Q: The target is the rosid mitogen-activated protein kinase kinase kinase YODA-like, possibly just one domain of it.

Target sequence: MCAVKEVTLFSDDPKSMESAKQFMQEIHLLSRLQHPNIVQYYGSETVDDKLYIYLEYVSGGSIHKLLREYGQFGELVIRSYTQQILSGLAYLHAKNTLHRDIKGANILVDPNGRVKLADFGMAKHVSLEIITIWYPLYLHLS

Starting minibinder: MKTKKEEEIKEKIYKRIISAIESDKFLSKEEKIKNKKLYARIYSAIGKEDDEDEIVEKISKEFNMDYDTVAYFVEDNKNIVDFMAELAEKQ

Folding the sequences together gives this model.
Amino acid sequence: MCAVKEVTLFSDDPKSMESAKQFMQEIHLLSRLQHPNIVQYYGSETVDDKLYIYLEYVSGGSIHKLLREYGQFGELVIRSYTQQILSGLAYLHAKNTLHRDIKGANILVDPNGRVKLADFGMAKHVSLEIITIWYPLYLHLS
Amino acid sequence: MKTKKEEEIKEKIYKRIISAIESDKFLSKEEKIKNKKLYARIYSAIGKEDDEDEIVEKISKEFNMDYDTVAYFVEDNKNIVDFMAELAEKQ
């Protein structure tokens, strides 16, 4: 079973074109990420004027939903969720990928307590190439 | 001016991020080293410098990194601190 994210494409509206561009960037970013705390990308397709993104289904729901349902989390649960959120985020940042929308609604938990960062609609890759300007520094050491 | 509670949350998050990087099995050794240095610098700056552009510019020069990349790292870390403070407040 997978989760499906659907986007309607409008080519005659600048805002719709910008939205479609952001979703294509999301697919590109997600397709290169693999981490136990990141929602896994399975594929995408365009059907008519709609773009479909197929993702890992996380049946436990969001932290926001779980807090509303249970009222609060125990200390051990908070530690576990915190550690997993930070692990996923550190991985993203090391891959030059920003989530940019970290909140309880975008953090999912599966039935086994595995935390998944999700909803990369605002995400951005800020560098496709790490430019290292080491050359002047090495030669200047004379 | 940052509150004492925000500073305590920031320090707890920093320690947990460093632990997460060190134990991560999906990052290369080089990525871990760079990531830890970057987080150490960002978290030392959050709450002490008022001008975000100045923070980003200083870190960009220090780490020889593109300005936009650093700006996004700083923004995400501020958002993490805010989210974790919100989560801790509800407990």

A: All structures and binding outcomes here are computed predictions, not laboratory measurements.

Q: Is A20G with F83L likely to harm binding?

A: Yes, it is predicted to be harmful, so the starting design remains the reference. Binder Ala20 rests against target Ser87, and binder Phe83 against target Lys103, Gly104 and Ile107. Both mutations shrink contacting side chains, but the variant cannot be placed reliably, and this trial doesn't separate their effects.

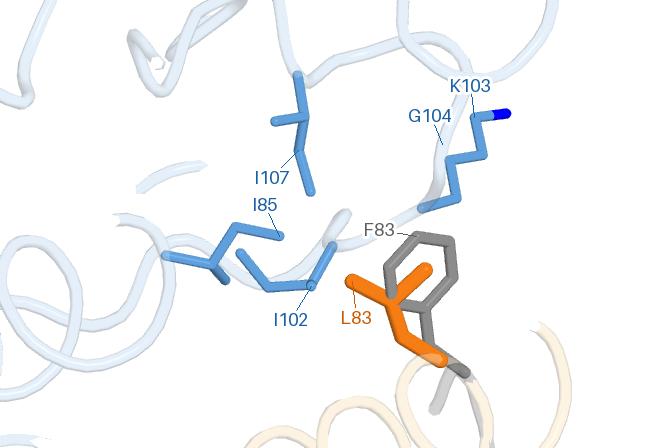
F83L near target Ile102, Lys103, Gly104 and Ile107, with the old side chain gray, the new one orange and target residues blue. The close-ups each come from a single predicted structure, whose polar contacts are dashed; the text goes by what most predictions agree on, which may be fewer bonds.

Q: Is I17R with D24P favourable or unfavourable?

A: Unfavourable, by prediction. Binder Ile17 touches target Leu86, and binder Asp24 hydrogen-bonds to target His35. No dependable binding mode emerges for the variant. Arginine may be a poor neighbour for leucine, and proline cannot supply aspartate's hydrogen bond.

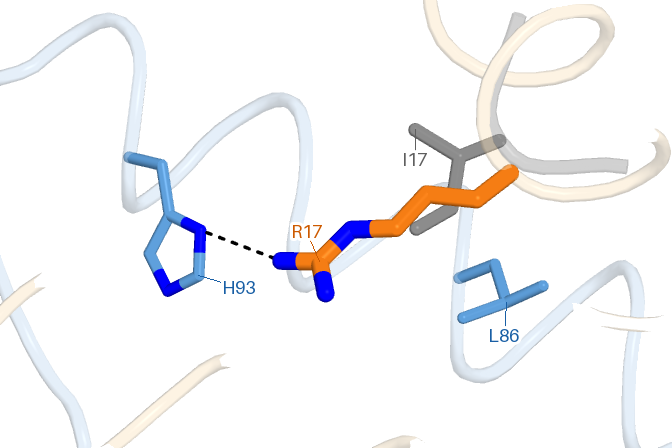
I17R beside target Leu86 and His93.

Q: Does R16L make a tighter or a looser binder?

A: Neither; predicted affinity about matches the reference, which stays. In the binder's first helix, Arg16 lies against the similarly charged target Arg79. Leucine meets target Thr82 and Leu86 instead, so easing the apparent repulsion brings no clear gain.

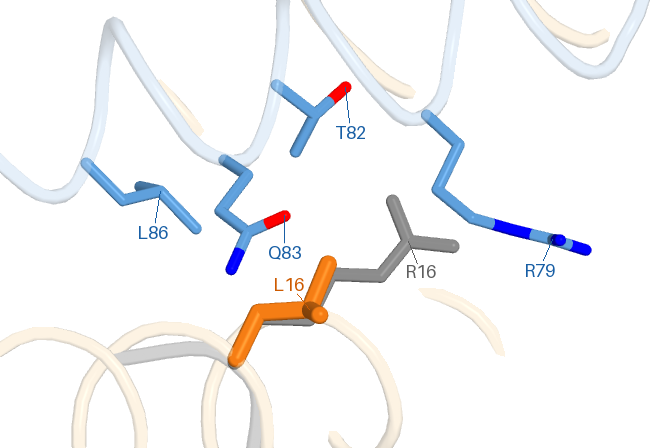
R16L among target Arg79, Thr82, Gln83 and Leu86.

Q: Would D66S with F73L be preferred over the reference?

A: No, the reference is expected to bind better. Binder loop residue Asp66 has no consistent partner, while binder Phe73 sits against target His93 and Leu98. Losing the ring may be the cost, though the variant's placement is uncertain and D66S could contribute.

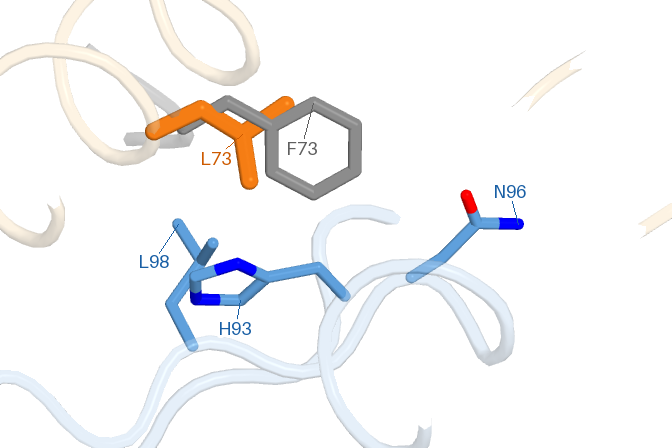
F73L near target His93, Asn96 and Leu98.

Q: Is I17L with D76N likely to be harmful?

A: No, it is predicted to be neutral, and neither mutation is kept. Binder Leu17 still touches target Leu86. Binder Asp76 hydrogen-bonds to target His93 and the backbone of His99 and Arg100, whereas asparagine retains only the His99 bond. The contacts don't explain why that costs so little.

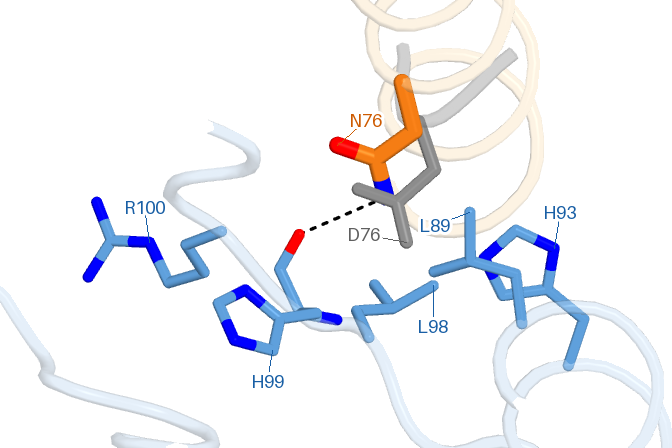
D76N near target His93, Leu98, His99 and Arg100.

Q: Is A20G alone favourable or unfavourable?

A: Unfavourable in the prediction, with no reliable placement on the target. Glycine removes the binder methyl group that meets target Ser87 and may also loosen the first helix. This mutation is damaging even without F83L.

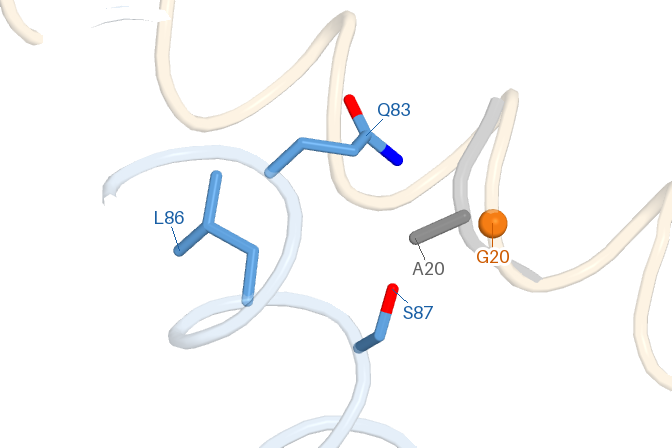
A20G overlaid on the earlier design's pose, near target Gln83, Leu86 and Ser87.

Q: Is the N35T variant tighter or looser?

A: Tighter, as modelled, and it becomes the reference. In the binder's second helix, Asn35 touches target Ala94 and hydrogen-bonds to the backbone of Ala90. Threonine keeps only the Ala94 contact. A less polar side chain may suit these alanines, but the contacts alone don't account for the gain.

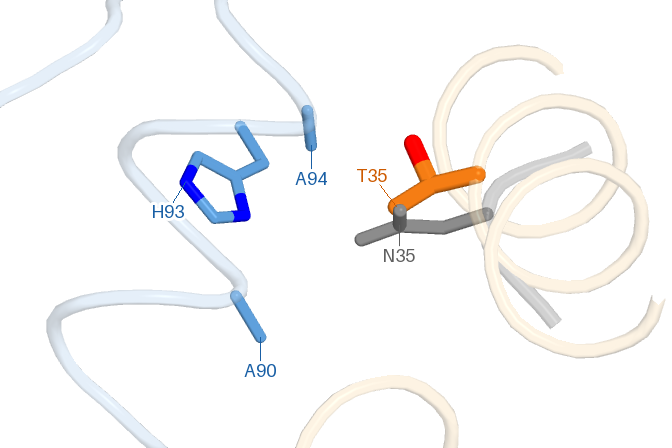
N35T beside target Ala90, His93 and Ala94.

Q: Would D24S with L27P be preferred?

A: No, the reference is predicted to bind better. In this binder loop, Asp24 bonds to target His35, and Leu27 nestles against target Tyr91, Ala94 and Lys95. The variant's contacts are uncertain; serine may fall short of the histidine, or proline may distort the loop.

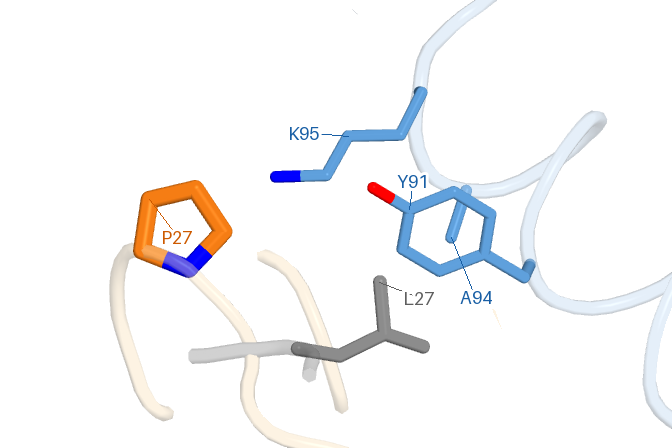
L27P overlaid on the earlier design's pose, near target Tyr91, Ala94 and Lys95.

Q: Is F73Y likely to hurt binding?

A: No, it is predicted to help, and it is carried forward. In the binder's fourth helix, tyrosine preserves the contacts with target His93 and Leu98, reaches Val126 and hydrogen-bonds to the His93 backbone. The added hydroxyl plausibly anchors the side chain.

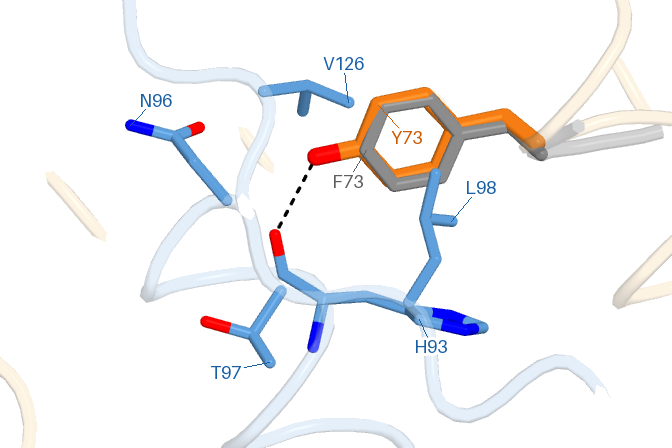
F73Y among target His93, Leu98 and Val126.

Q: Is F26L with Y73T favourable or unfavourable?

A: Strongly unfavourable, by prediction. At binder position 26, leucine keeps target His35 and Tyr91 but loses Pro36. Binder Thr73 still touches target His93 but loses the backbone bond, Leu98 and Val126. Both replacements probably lack reach, and either could dominate the loss.

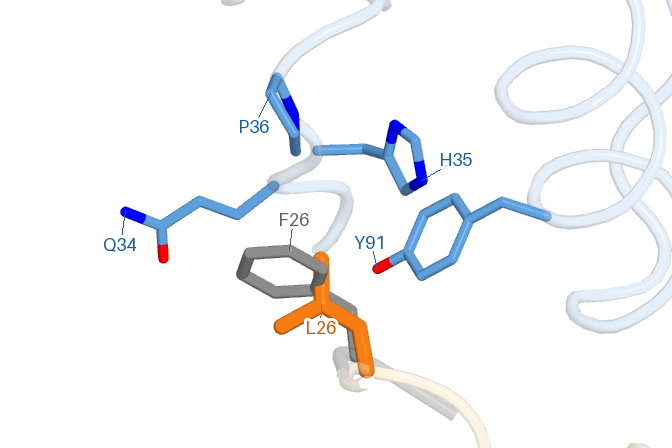
F26L near target His35, Pro36 and Tyr91.

Q: Does I80Q with F83Y bind more tightly or more loosely?

A: Far more loosely, as computed. Binder Ile80 meets target Leu89, and glutamine puts a polar amide against both Leu86 and Leu89. Binder Tyr83 keeps target Lys103, Gly104 and Ile107 but loses Ile102. Burying polar groups on this largely hydrophobic surface probably costs more than it returns.

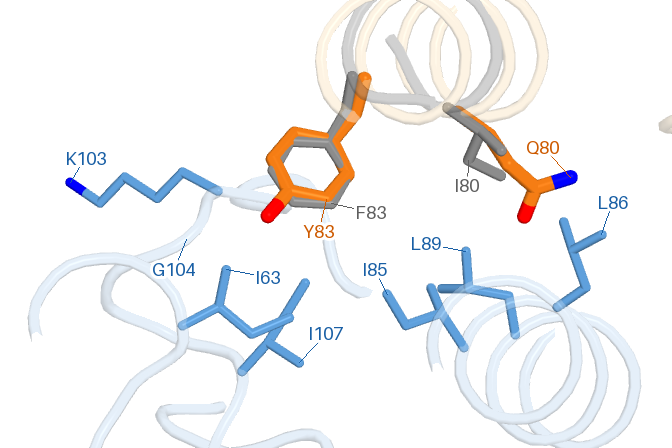
I80Q and F83Y near target Leu86, Leu89, Lys103, Gly104 and Ile107.

Q: Would I21Q be preferred over the reference?

A: No, the reference has the better predicted binding. Either side chain touches target Ala90, but glutamine's amide probably suits that methyl group less well. Elsewhere, binder Arg16 loses contact with target Arg79, and binder Asp76 no longer presses against target His93.

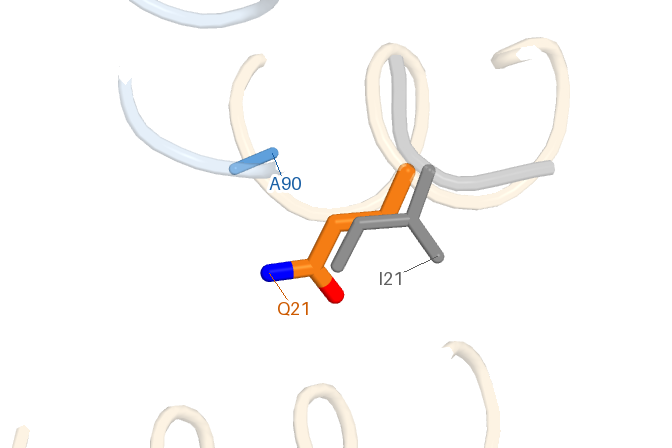
I21Q beside target Ala90.

Q: Is N77I with L87G likely to be harmful?

A: Yes, the predicted harm is large. Binder Asn77 only grazes target His93, and isoleucine finds no steady partner. Binder Leu87 leans on the target's Phe73, a contact glycine loses. Lost packing and a floppier helix are plausible causes, though N77I may contribute.

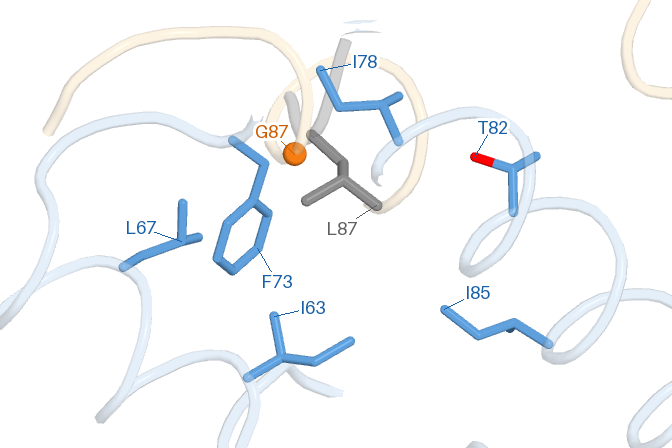
L87G near target Leu67, Phe73 and Ile78.

Q: Is Y73Q favourable or unfavourable?

A: Neither; it looks neutral in the prediction, so binder Tyr73 stays. Glutamine gives up target Leu98 and Val126 but still touches His93 and bonds to its backbone. That suggests the bond, absent with phenylalanine and threonine, matters more than the ring.

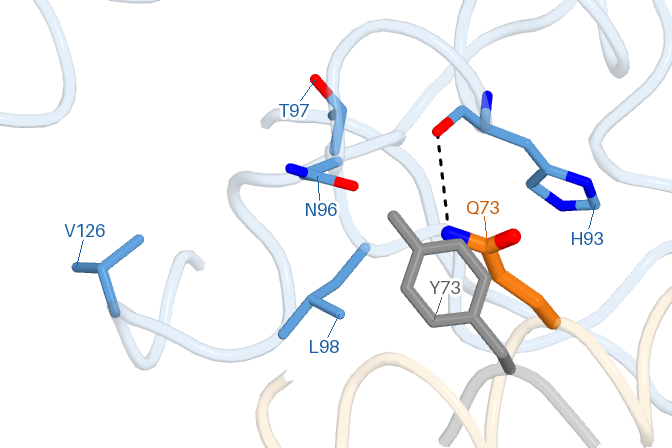
Y73Q among target His93, Leu98 and Val126.

Q: Is the variant with Y14F and K37Q tighter or looser?

A: Tighter, by prediction, and both mutations are kept. Binder position 14 has no lasting target contact before or after. Binder Lys37 has none either, while glutamine just brushes target Thr132 and Ile133. Binder Lys90 gains a backbone hydrogen bond with target Phe73, but the local contacts don't explain the improvement.

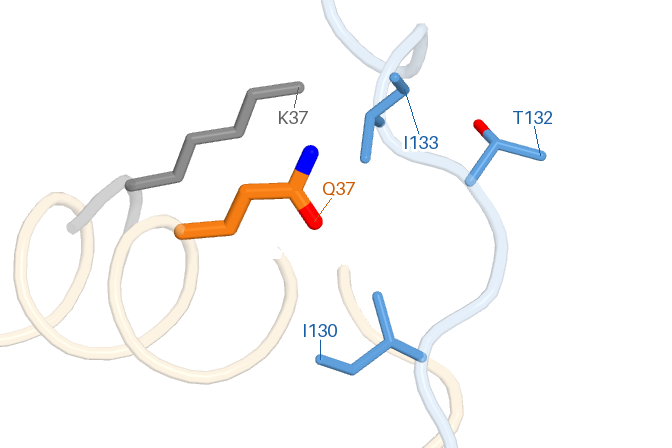
K37Q near target Ile130, Thr132 and Ile133.

Q: Would I13V with L27I be preferred?

A: Yes, it is expected to bind better and becomes the reference. Binder Val13 retains target Leu86, while binder Ile27 keeps target Tyr91 and Ala94 but loses Lys95. Elsewhere, binder Leu87 gains target Ile78 and binder Phe83 loses target Ile102. A subtle change in fit may be responsible, but neither mutation can be credited alone.

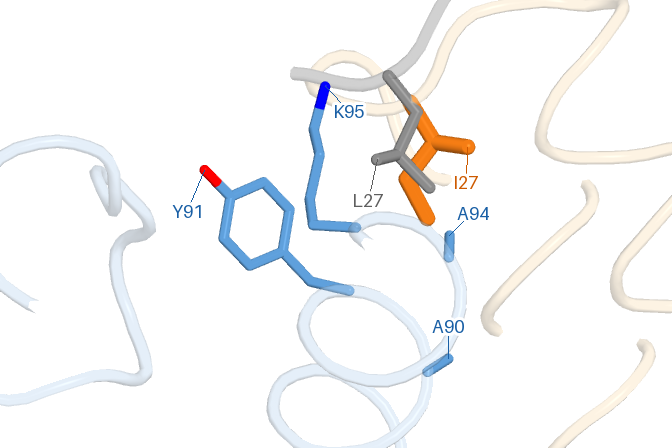
L27I beside target Tyr91, Ala94 and Lys95.

Q: Which design is best overall?

A: The one carrying I13V, Y14F, L27I, N35T, K37Q and F73Y. It has a confidently modelled interface and is predicted to bind far better than the start.

Final sequence: MKTKKEEEIKEKVFKRIISAIESDKFISKEEKIKTKQLYARIYSAIGKEDDEDEIVEKISKEFNMDYDTVAYYVEDNKNIVDFMAELAEKQ

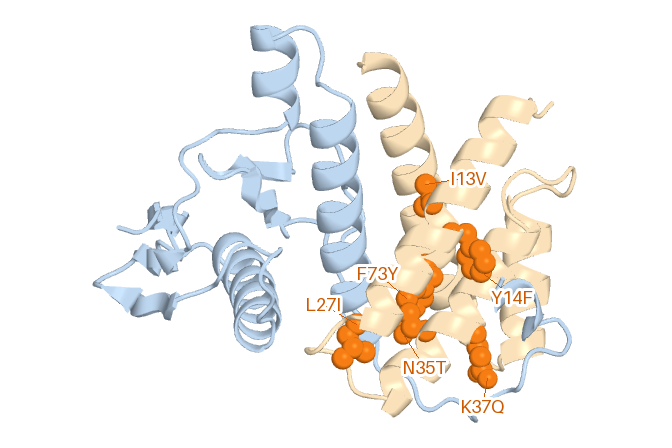
The final complex, with the target pale blue, the binder pale orange and side chains that differ from the start as orange spheres.

Q: What does this target want from a binder?

A: The predictions favour nonpolar side chains along the target helix from Thr82 to Ala94, supplied by binder Val13, Ile17, Ala20, Ile21, Ile27, Ile80 and Met84, with compact Thr35 beside them. Bulky groups extend that surface: binder Phe26 at target Pro36 and Tyr91, binder Phe83 at target Gly104 and Ile107, and binder Leu87 at target Phe73 and Ile78.

They also favour a donor at binder position 73 long enough to reach the target's His93 backbone, either tyrosine or glutamine. Other retained polar links join binder Asp24 to target His35, binder Glu31 to target Lys95, and binder Tyr39 and Asp76 to target His93.

In the binder, the predictions argue against glycine at 20 and glutamine at 21. From paired mutations only, they also caution against proline at 24 or 27, arginine at 17, added polarity at 80 and 83, and smaller side chains at 26 and 87.